Researcher: The target is a helix-turn-helix protein from an unclassified Rhizobium.

Target sequence: MNQENGQDKSRRRTGLSSWQVRRITEYVDERLEGPVRVDDLAAAAKLSPGHFRRAFSVSFGMSPYAFVMQQRIERAQILLLTSEHEMGDIAFACGLSDHAHFSRLFRRFVGTTPSQWRHELGAQGASQDGMRKADLPPTQDQPLQ

Starting minibinder: MKISEKAAEALFKILKKKIKRRMKLSNSPEDRQEYLFDVFKGLAGIFSPKVAEKLIKKFLKEQ

Structure prediction before any mutation:
């Protein structure tokens, strides 16, 4: 074996291992109601932040921030369909700071407000092929509270 | 738990997308089985073990 190990091949793109994927997905799922910092995800994967961002992108195809937001919206959709909770309670359960912010984020990802989506039981958001894509991630560097 | 047919279909599509995404990230049969078990536990807590089993079987059949 030569001395061409991974440290000397910084331009080489390596994804996350199955173990690291499990740690990250479990960490996010367990802490979704509160702040999820990218540096904490990197530490859970035992990687430097720079290395983590690159490896995460290879494996997940999106930024860590975008992934966390996607998880929050998916949890909100499930709660909207499986509970009678009010919008403020759902926003809190998904780590979003308030109803208005939740509604804006939900509309960006799903294409309609949470209230209207629940009323229509998801049919409008699921059936429209021209619905907004998740092309517009939040522009902030830090996770939304 | 009582949900409409439209809501059940929407829930199935959301879960199917989540499961499919997680399976693509795993290259270990043990990881995949553990994840499916966790999904089953969650669904059994919301609906019932019988409904949860039916939903998981439907997903596996469509693979």
């Amino acid at each position: 074996m030569n001395q061409e190990n991974g440290q000397d091949k910084s331009r080489r793109r390596t994804g996350l291992s199955s173990w690291q994927v499990r740690r990250i997905t479990e960490y996010v799922d367990e802490r979704l109601e509160g702040p999820v910092r990218v540096d904490d995800l990197a530490a859970a994967a035992k990687l430097s932040p720079g290395h983590f961002r690159r490896a995460f992108s290879v494996s997940f195809g999106m930024s860590p921030y975008a992934f966390v937001m996607q998880q929050r919206i998916e949890r909100a959709q499930i709660l909207l369909l499986t509970s009678e909770h009010e919008m403020g309670d759902i926003a809190f359960a998904c780590g979003l700071s308030d109803h208005a912010h939740f509604s804006r984020l939900f509309r960006r990802f799903v294409g309609t407000t949470p209230s209207q989506w629940r009323h229509e039981l998801g049919a409008q958001g699921a059936s429209q092929d021209g619905m907004r894509k998740a092309d517009l991630p939040p522009t902030q560097d830090q996770p939304l509270q | 738990m009582k949900i409409s047919e439209k809501a059940a279909e929407a829930l199935f599509k959301i879960l199917k997308k989540k499961i499919k995404r997680r399976m693509k990230l795993s290259n270990s049969p043990e990881d995949r089985q553990e994840y499916l078990f966790d999904v089953f536990k969650g669904l059994a807590g919301i609906f019932s073990p019988k409904v949860a089993e039916k939903l998981i079987k439907k997903f596996l059949k469509e693979q």

Modeller: All structures and binding outcomes here are computed predictions, not measurements.

Researcher: In the binder's loops, Lys2 has no lasting target contact and Ser26 grazes target Ser18. Is binding better after Lys2→His and Ser26→Asn, or not?

Modeller: Better, yes, as predicted, so this becomes the running best. Asn26 rests against target Ser18 and hydrogen-bonds to the backbone of target Leu16, while His2 stays free. The longer amide may reach the target more easily, though neither mutation is tested alone.

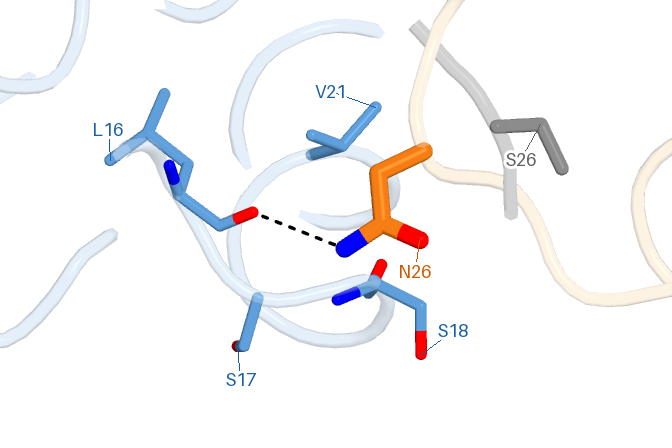
Ser26→Asn near target Leu16 and Ser18, with the old side chain gray, the new one orange and target residues blue. In every panel, a dashed line is a polar contact in that particular model; some don't hold up in repeat predictions, and the text doesn't count them.

Researcher: On binder helix 1, Lys18 hydrogen-bonds to target Gln71 and forms a salt bridge with target Glu74. Tyr35, on helix 2, has no steady partner. Can Lys18→Gln with Tyr35→Phe be regarded as beneficial?

Modeller: No, the pair is predicted to be detrimental and is dropped. Gln18 hydrogen-bonds to target Glu74, but the pose shifts and binder Arg22 loses its salt bridge to target Asp29. Giving up two charge pairs may be costly in this setting.

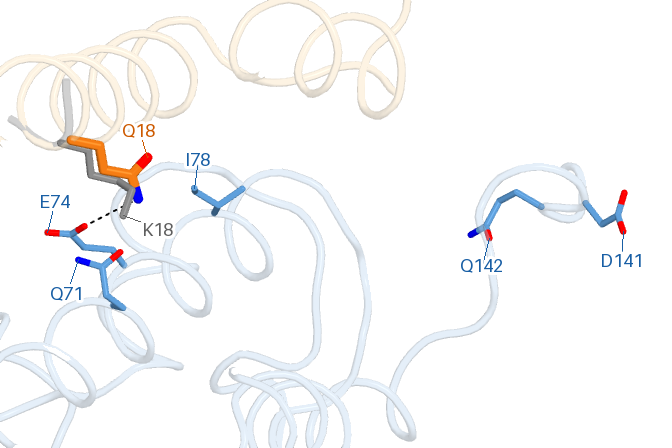
Lys18→Gln beside target Gln71 and Glu74.

Researcher: Would Lys18→Thr be an affinity-maturing change if paired with Ile46→Val, where binder helix 2 meets target Thr82?

Modeller: No, predicted affinity erodes sharply. Val46 still meets target Thr82 and Thr18 hydrogen-bonds to target Glu74, but the binder shifts and its Asn26 loses hold. A short, neutral threonine probably cannot replace lysine's interactions here, although valine may share the blame.

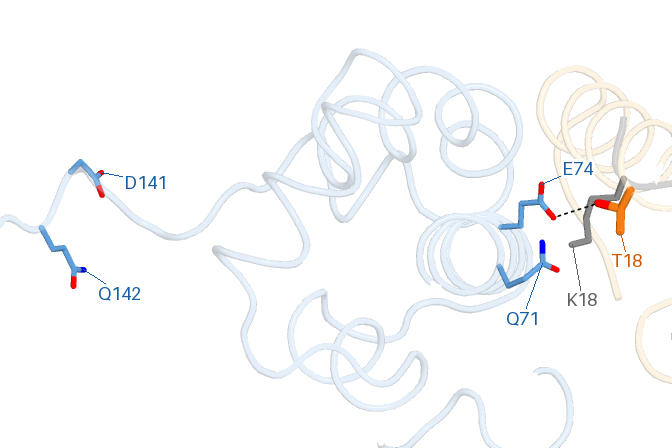
Lys18→Thr beside target Gln71 and Glu74.

Researcher: Binder Leu25 ends helix 1 against target Val21 and Phe60; Asp38 on helix 2 has no stable contact. Evaluate Leu25→Ala with Asp38→Lys: better binder, worse binder, or equivalent?

Modeller: A far worse binder, by prediction. Ala25 keeps target Val21 and adds a backbone hydrogen bond with target Ser18, but loses target Phe60 as the pose moves. That lost packing may matter in this pose, as may the charge reversal at binder position 38.

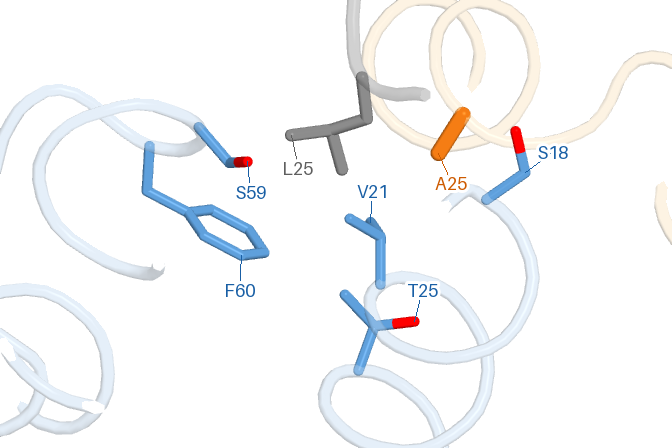
Leu25→Ala near target Ser18, Val21 and Phe60.

Researcher: Binder Ile14, on helix 1, nestles against target Gln77, Ile78 and Trp117, while Glu34 on helix 2 has no steady partner. Does the Ile14→Lys, Glu34→Asp variant bind less well than the running best?

Modeller: Yes, far less well in the prediction, which finds no reliable pose. A charge pushed into a largely hydrophobic patch is the likelier cause, since burying it means stripping away its water.

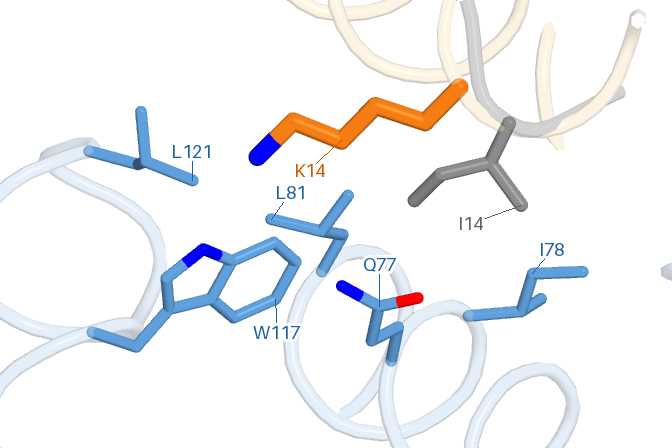
Ile14→Lys overlaid on the earlier pose, near target Gln77, Ile78 and Trp117.

Researcher: On binder helix 1, Leu11 touches target Ile78, and Arg22 contacts target Thr25 and Asp29. Is binding better after Leu11→Ile and Arg22→Tyr, or not?

Modeller: Predicted binding is better, yes, and both carry forward. Ile11 reaches target Ile78 and Leu81, while Tyr22 lies against target Val21 and Thr25. The pose shifts, bringing binder Ala7 onto target Leu81 and binder Ala10 onto target Trp117. Broader nonpolar packing seems to outweigh the salt bridges lost at binder positions 21 and 22.

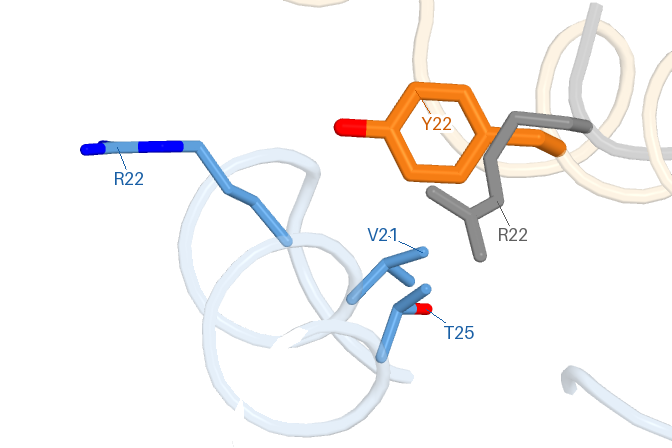
Binder Arg22→Tyr beside target Val21, Arg22 and Thr25.

Researcher: Binder Ile14 now touches target Glu74, Gln77, Ile78 and Trp117; binder Lys18 engages target Gln71 and Glu74; and binder Leu25 meets target Val21, Ser59 and Phe60. Gly45 on binder helix 2 has no partner. Can Ile14→Val, Lys18→Gln, Leu25→Ala and Gly45→Met be regarded as beneficial for engaging the target?

Modeller: Yes, the set is modelled as beneficial and becomes the running best. Of those neighbours, Val14 loses only target Trp117 and Ala25 loses none. Gln18 hydrogen-bonds to target Glu74, and Met45 stays free. In the shifted pose, binder Arg21 takes over lysine's bonds to target Gln71 and Glu74. Smaller side chains may let the helix settle differently, which could explain why Gln18 and Ala25 fit here after appearing in poorer variants.

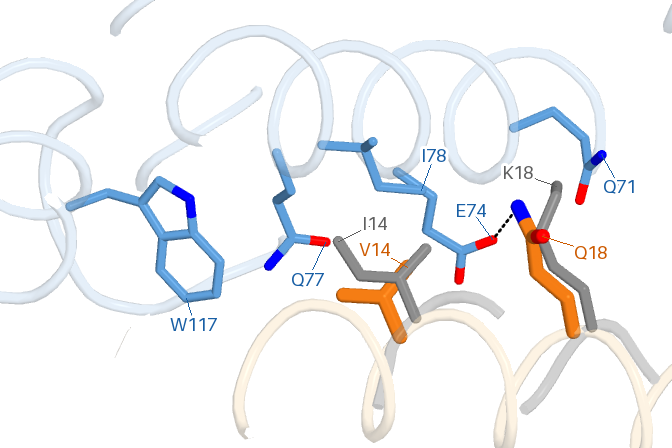
Ile14→Val and Lys18→Gln near target Gln71, Glu74, Gln77, Ile78 and Trp117.

Researcher: Binder His2 brushes target Gln124, binder Ala25 meets target Val21, Ser59 and Phe60, and Ala8 and Phe12 on binder helix 1 lack steady contacts. Would His2→Ile, Ala8→Arg, Phe12→Asp and Ala25→Ile mature affinity?

Modeller: No, they erode computed affinity. The pose shifts, yet Ile25 keeps the same neighbours and the other three make no lasting contact. The contacts don't explain the decline.

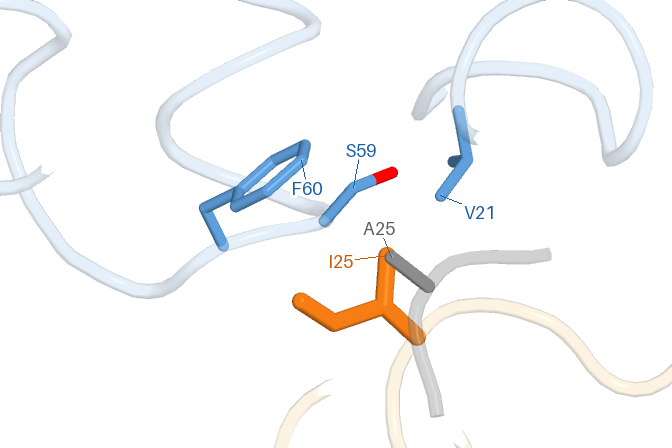
Ala25→Ile against target Val21, Ser59 and Phe60.

Researcher: On binder helix 1, Glu9 has no steady partner and Lys17 only skims target Glu74. Is Glu9→Lys with Lys17→Ser a better binder, a worse one, or equivalent?

Modeller: Equivalent in the prediction, so the running best stands. Lys9 stays free and Ser17 still skims target Glu74, suggesting that both positions are peripheral.

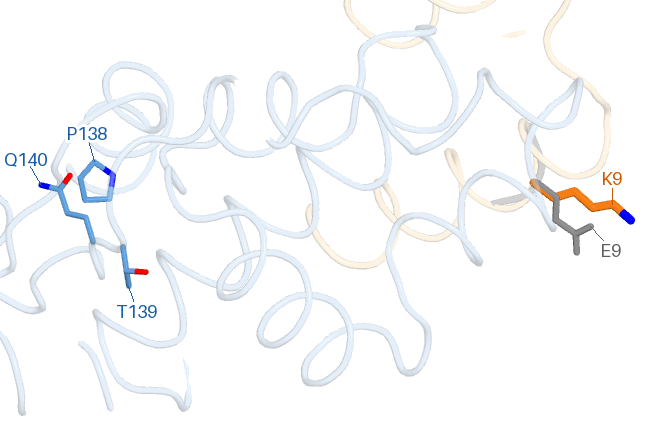
Glu9→Lys with target Pro138, Thr139 and Gln140.

Researcher: Binder Lys6, Leu15 and Gln18, on helix 1, contact target Leu121, Ile78 and Glu74 respectively; Lys58 on helix 3 is unengaged. Does the Lys6→Pro, Leu15→Asp, Gln18→Asp, Lys58→Tyr variant bind less well than the running best?

Modeller: Yes, it is expected to bind far less well, and its placement is uncertain. Proline can disturb a helix, Asp15 would face a hydrophobic side chain, and Asp18 could repel target Glu74. Any of these might contribute.

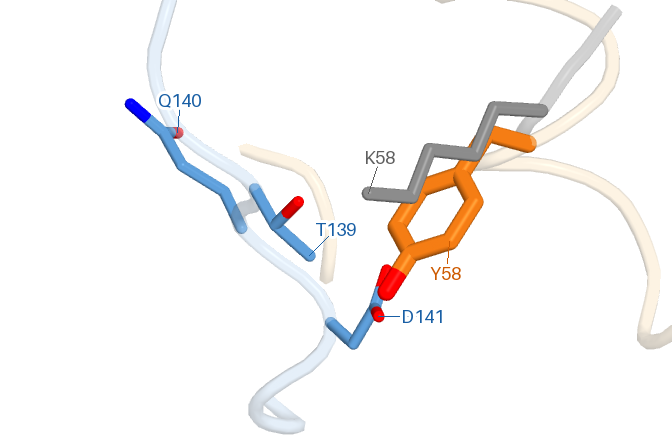
Lys58→Tyr overlaid on the earlier pose, with target Thr139, Gln140 and Asp141.

Researcher: Neither Glu9 nor Lys13 on binder helix 1 holds the target. Is binding better after Glu9→Lys and Lys13→Gln, or not?

Modeller: Not better; predicted binding is about unchanged, and neither is kept. The pose shifts and binder Ala10 gains target Leu121, but both new side chains stay unengaged, so their charges probably matter little.

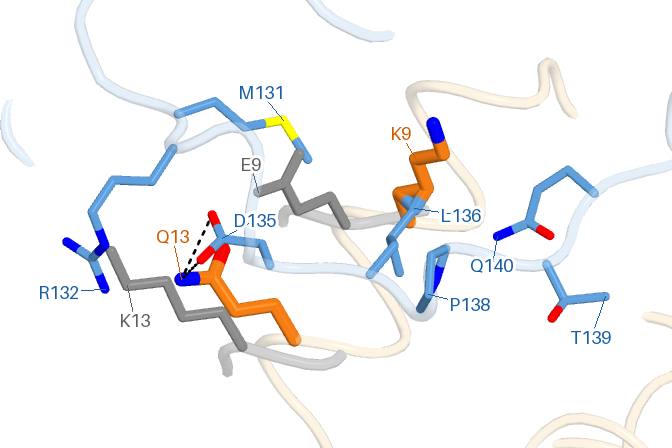
Glu9→Lys and Lys13→Gln with target Met131, Arg132, Asp135 and Leu136.

Researcher: Binder Leu15 leans on target Ile78, and Ser28, in a binder loop, grazes target Ser18. Can Leu15→Tyr with Ser28→Asp be regarded as beneficial?

Modeller: Yes, it is predicted to be beneficial and becomes the running best. Tyr15 and Asp28 keep the same partners, so the contacts offer no clear explanation. The aromatic ring might cover target Ile78 more fully.

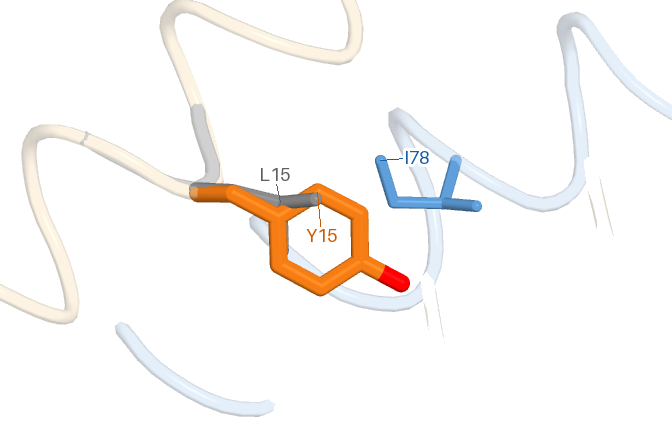
Leu15→Tyr beside target Ile78.

Researcher: Binder Lys17 brushes target Gln70 and Glu74, while binder Met45 has no stable contact. Would Lys17→Ser with Met45→Gly be considered affinity-maturing?

Modeller: No, modelled affinity stays roughly flat, and the running best remains. Ser17 brushes target Glu74, and binder Lys6 loses its contacts with target Glu120 and Leu121 at little apparent cost. Met45 therefore seems dispensable.

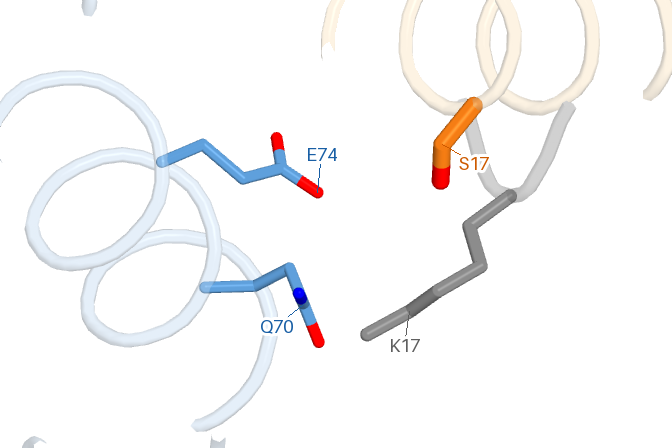
Lys17→Ser near target Gln70 and Glu74.

Researcher: Next to that lysine, binder Gln18 hydrogen-bonds to target Glu74. Evaluate Lys17→Asn with Gln18→Leu: better, worse, or equivalent?

Modeller: An equivalent binder, as computed, so it isn't adopted. In a shifted pose, Asn17 grazes target Glu74 and Leu18 packs against it. That packing may make up for the lost hydrogen bond.

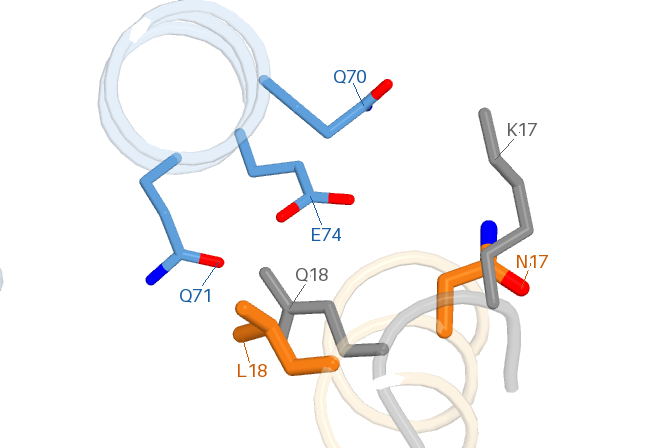
Gln18→Leu and Lys17→Asn near target Gln70, Gln71 and Glu74.

Researcher: Binder Ala10 and Ile11 sit against target Trp117 and Leu81 respectively. Binder Asn26 now bonds to target Ser18's backbone and touches target Val21, while binder Glu34 skims target Arg22. Does the Ala10→Val, Ile11→Val, Asn26→Gly, Glu34→Asp variant bind less well than the running best?

Modeller: Yes, far less well by prediction, with no dependable pose. Val10 may crowd target Trp117, Val11 may fall short of target Leu81, and Gly26 has no side chain to anchor the loop. Their effects can't be separated.

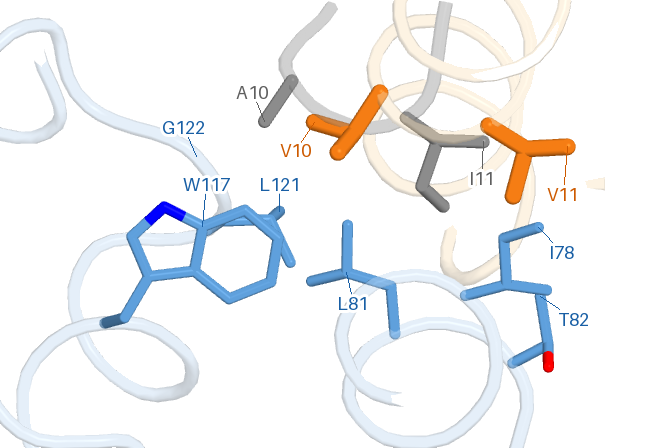
Ala10→Val and Ile11→Val near target Ile78, Leu81, Trp117 and Leu121.

Researcher: Binder Val14 fits against target Glu74, Gln77 and Ile78, and binder Tyr35 just reaches target Thr25. Is binding better after Val14→Gln and Tyr35→Trp, or not?

Modeller: Not. It's predicted to be far worse, and no convincing complex emerges. As with lysine earlier, a polar group at binder position 14 probably suits that site poorly, though the bulky tryptophan could also interfere.

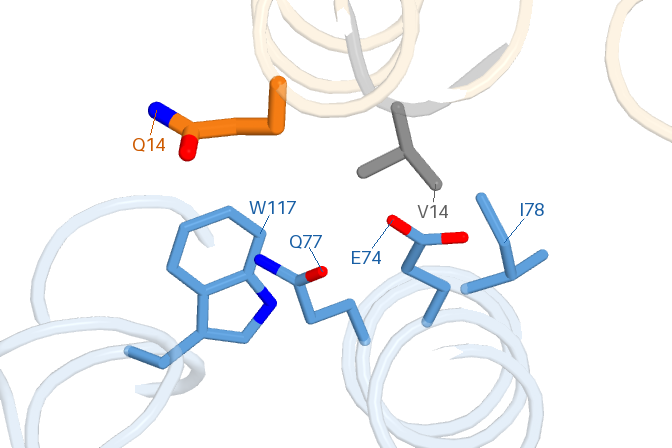
Val14→Gln overlaid on the earlier pose, near target Glu74, Gln77 and Ile78.

Researcher: Binder Glu5, early in helix 1, and Val51, in helix 3, lack steady target contacts. Can Glu5→Pro with Val51→Thr be regarded as beneficial?

Modeller: No, the pair looks inconsequential in the model and is left out. The pose shifts and Pro5 touches target Leu136. Proline is often tolerated at the start of a helix, which may apply here.

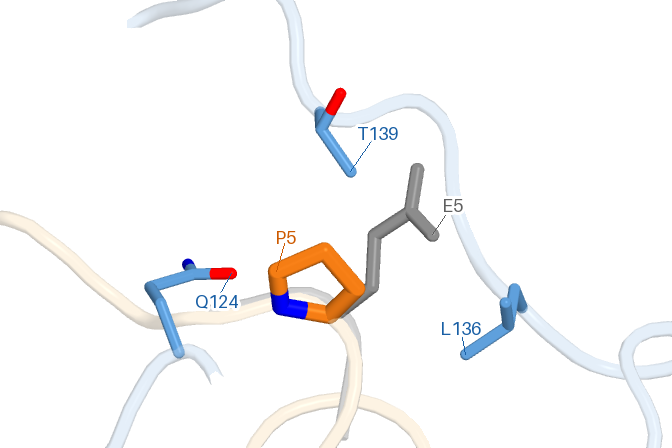
Glu5→Pro with target Gln124, Leu136 and Thr139.

Researcher: Binder Arg21 lies along target Phe60, Phe67 and Gln70 while bonding to target Gln71 and Glu74. Binder Ile11 meets target Leu81, binder Ala25 meets target Val21, Ser59 and Phe60, and Asp31 on binder helix 2 pairs with target Arg22. Would Ile11→Trp, Arg21→His, Ala25→Phe and Asp31→Ile mature affinity?

Modeller: No, expected affinity erodes severely, and the binder can't be placed with confidence. The set removes two salt-bridging side chains and puts large rings at packed sites, so lost attraction and crowding are both plausible.

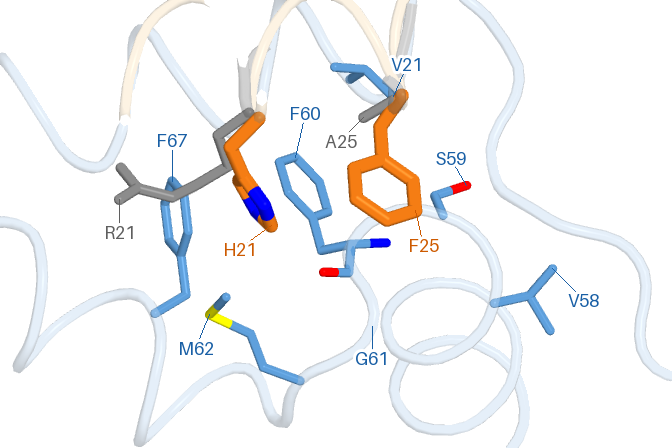
Arg21→His and Ala25→Phe overlaid on the earlier pose, near target Val21, Ser59, Phe60 and Phe67.

Researcher: Binder Lys17 still skims target Gln70 and Glu74, and binder Met45 remains free. Is Lys17→Asn with Met45→Gly a better binder, a worse one, or equivalent?

Modeller: Equivalent, by prediction, so neither is kept. Asn17 grazes target Glu74 and Gly45 has no partner, again suggesting that these positions contribute little.

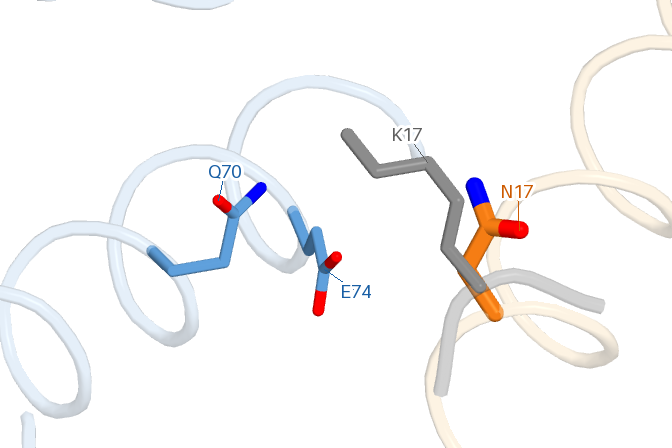
Lys17→Asn near target Gln70 and Glu74.

Researcher: Which design is best overall?

Modeller: The one carrying Lys2→His, Leu11→Ile, Ile14→Val, Leu15→Tyr, Lys18→Gln, Arg22→Tyr, Leu25→Ala, Ser26→Asn, Ser28→Asp and Gly45→Met. It is predicted to bind far better than the starting design, with a confidently modelled interface.

Its sequence: MHISEKAAEAIFKVYKKQIKRYMKANNDPEDRQEYLFDVFKGLAMIFSPKVAEKLIKKFLKEQ

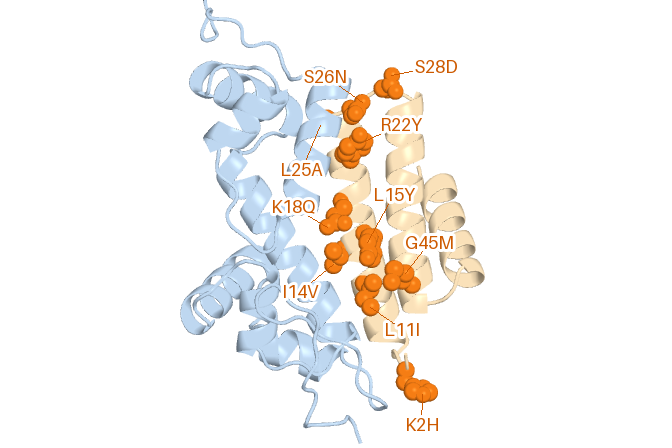
The final complex, with the target pale blue, the binder pale orange and side chains that differ from the start as orange spheres.

Researcher: What does this target want from a binder?

Modeller: The predictions favor a helix with a closely fitted nonpolar face. Binder Ala7, Ala10, Ile11, Val14 and Tyr15 cover the patch around target Ile78, Leu81 and Trp117. Farther along, the binder's aromatic Tyr22 and small Ala25 cover target Val21, Thr25 and Phe60.

Between these patches, they favor a long, positive side chain reaching target Gln71 and Glu74. Once binder Arg21 fills that role, position 18 can be glutamine or leucine. Binder Asn26 adds a hydrogen bond to the target backbone, binder Asp31 pairs with target Arg22, and binder Ile46 rests on target Thr82. Binder positions 9, 13, 17 and 45 appear tolerant.

Because the mutations come in groups, the cautions are inferences. On the binder, the predictions argue against polar or charged residues at 14, acids at 15 and 18, extra bulk at 10, large rings at 11 and 25, and removing the polar anchors at 21, 26 and 31.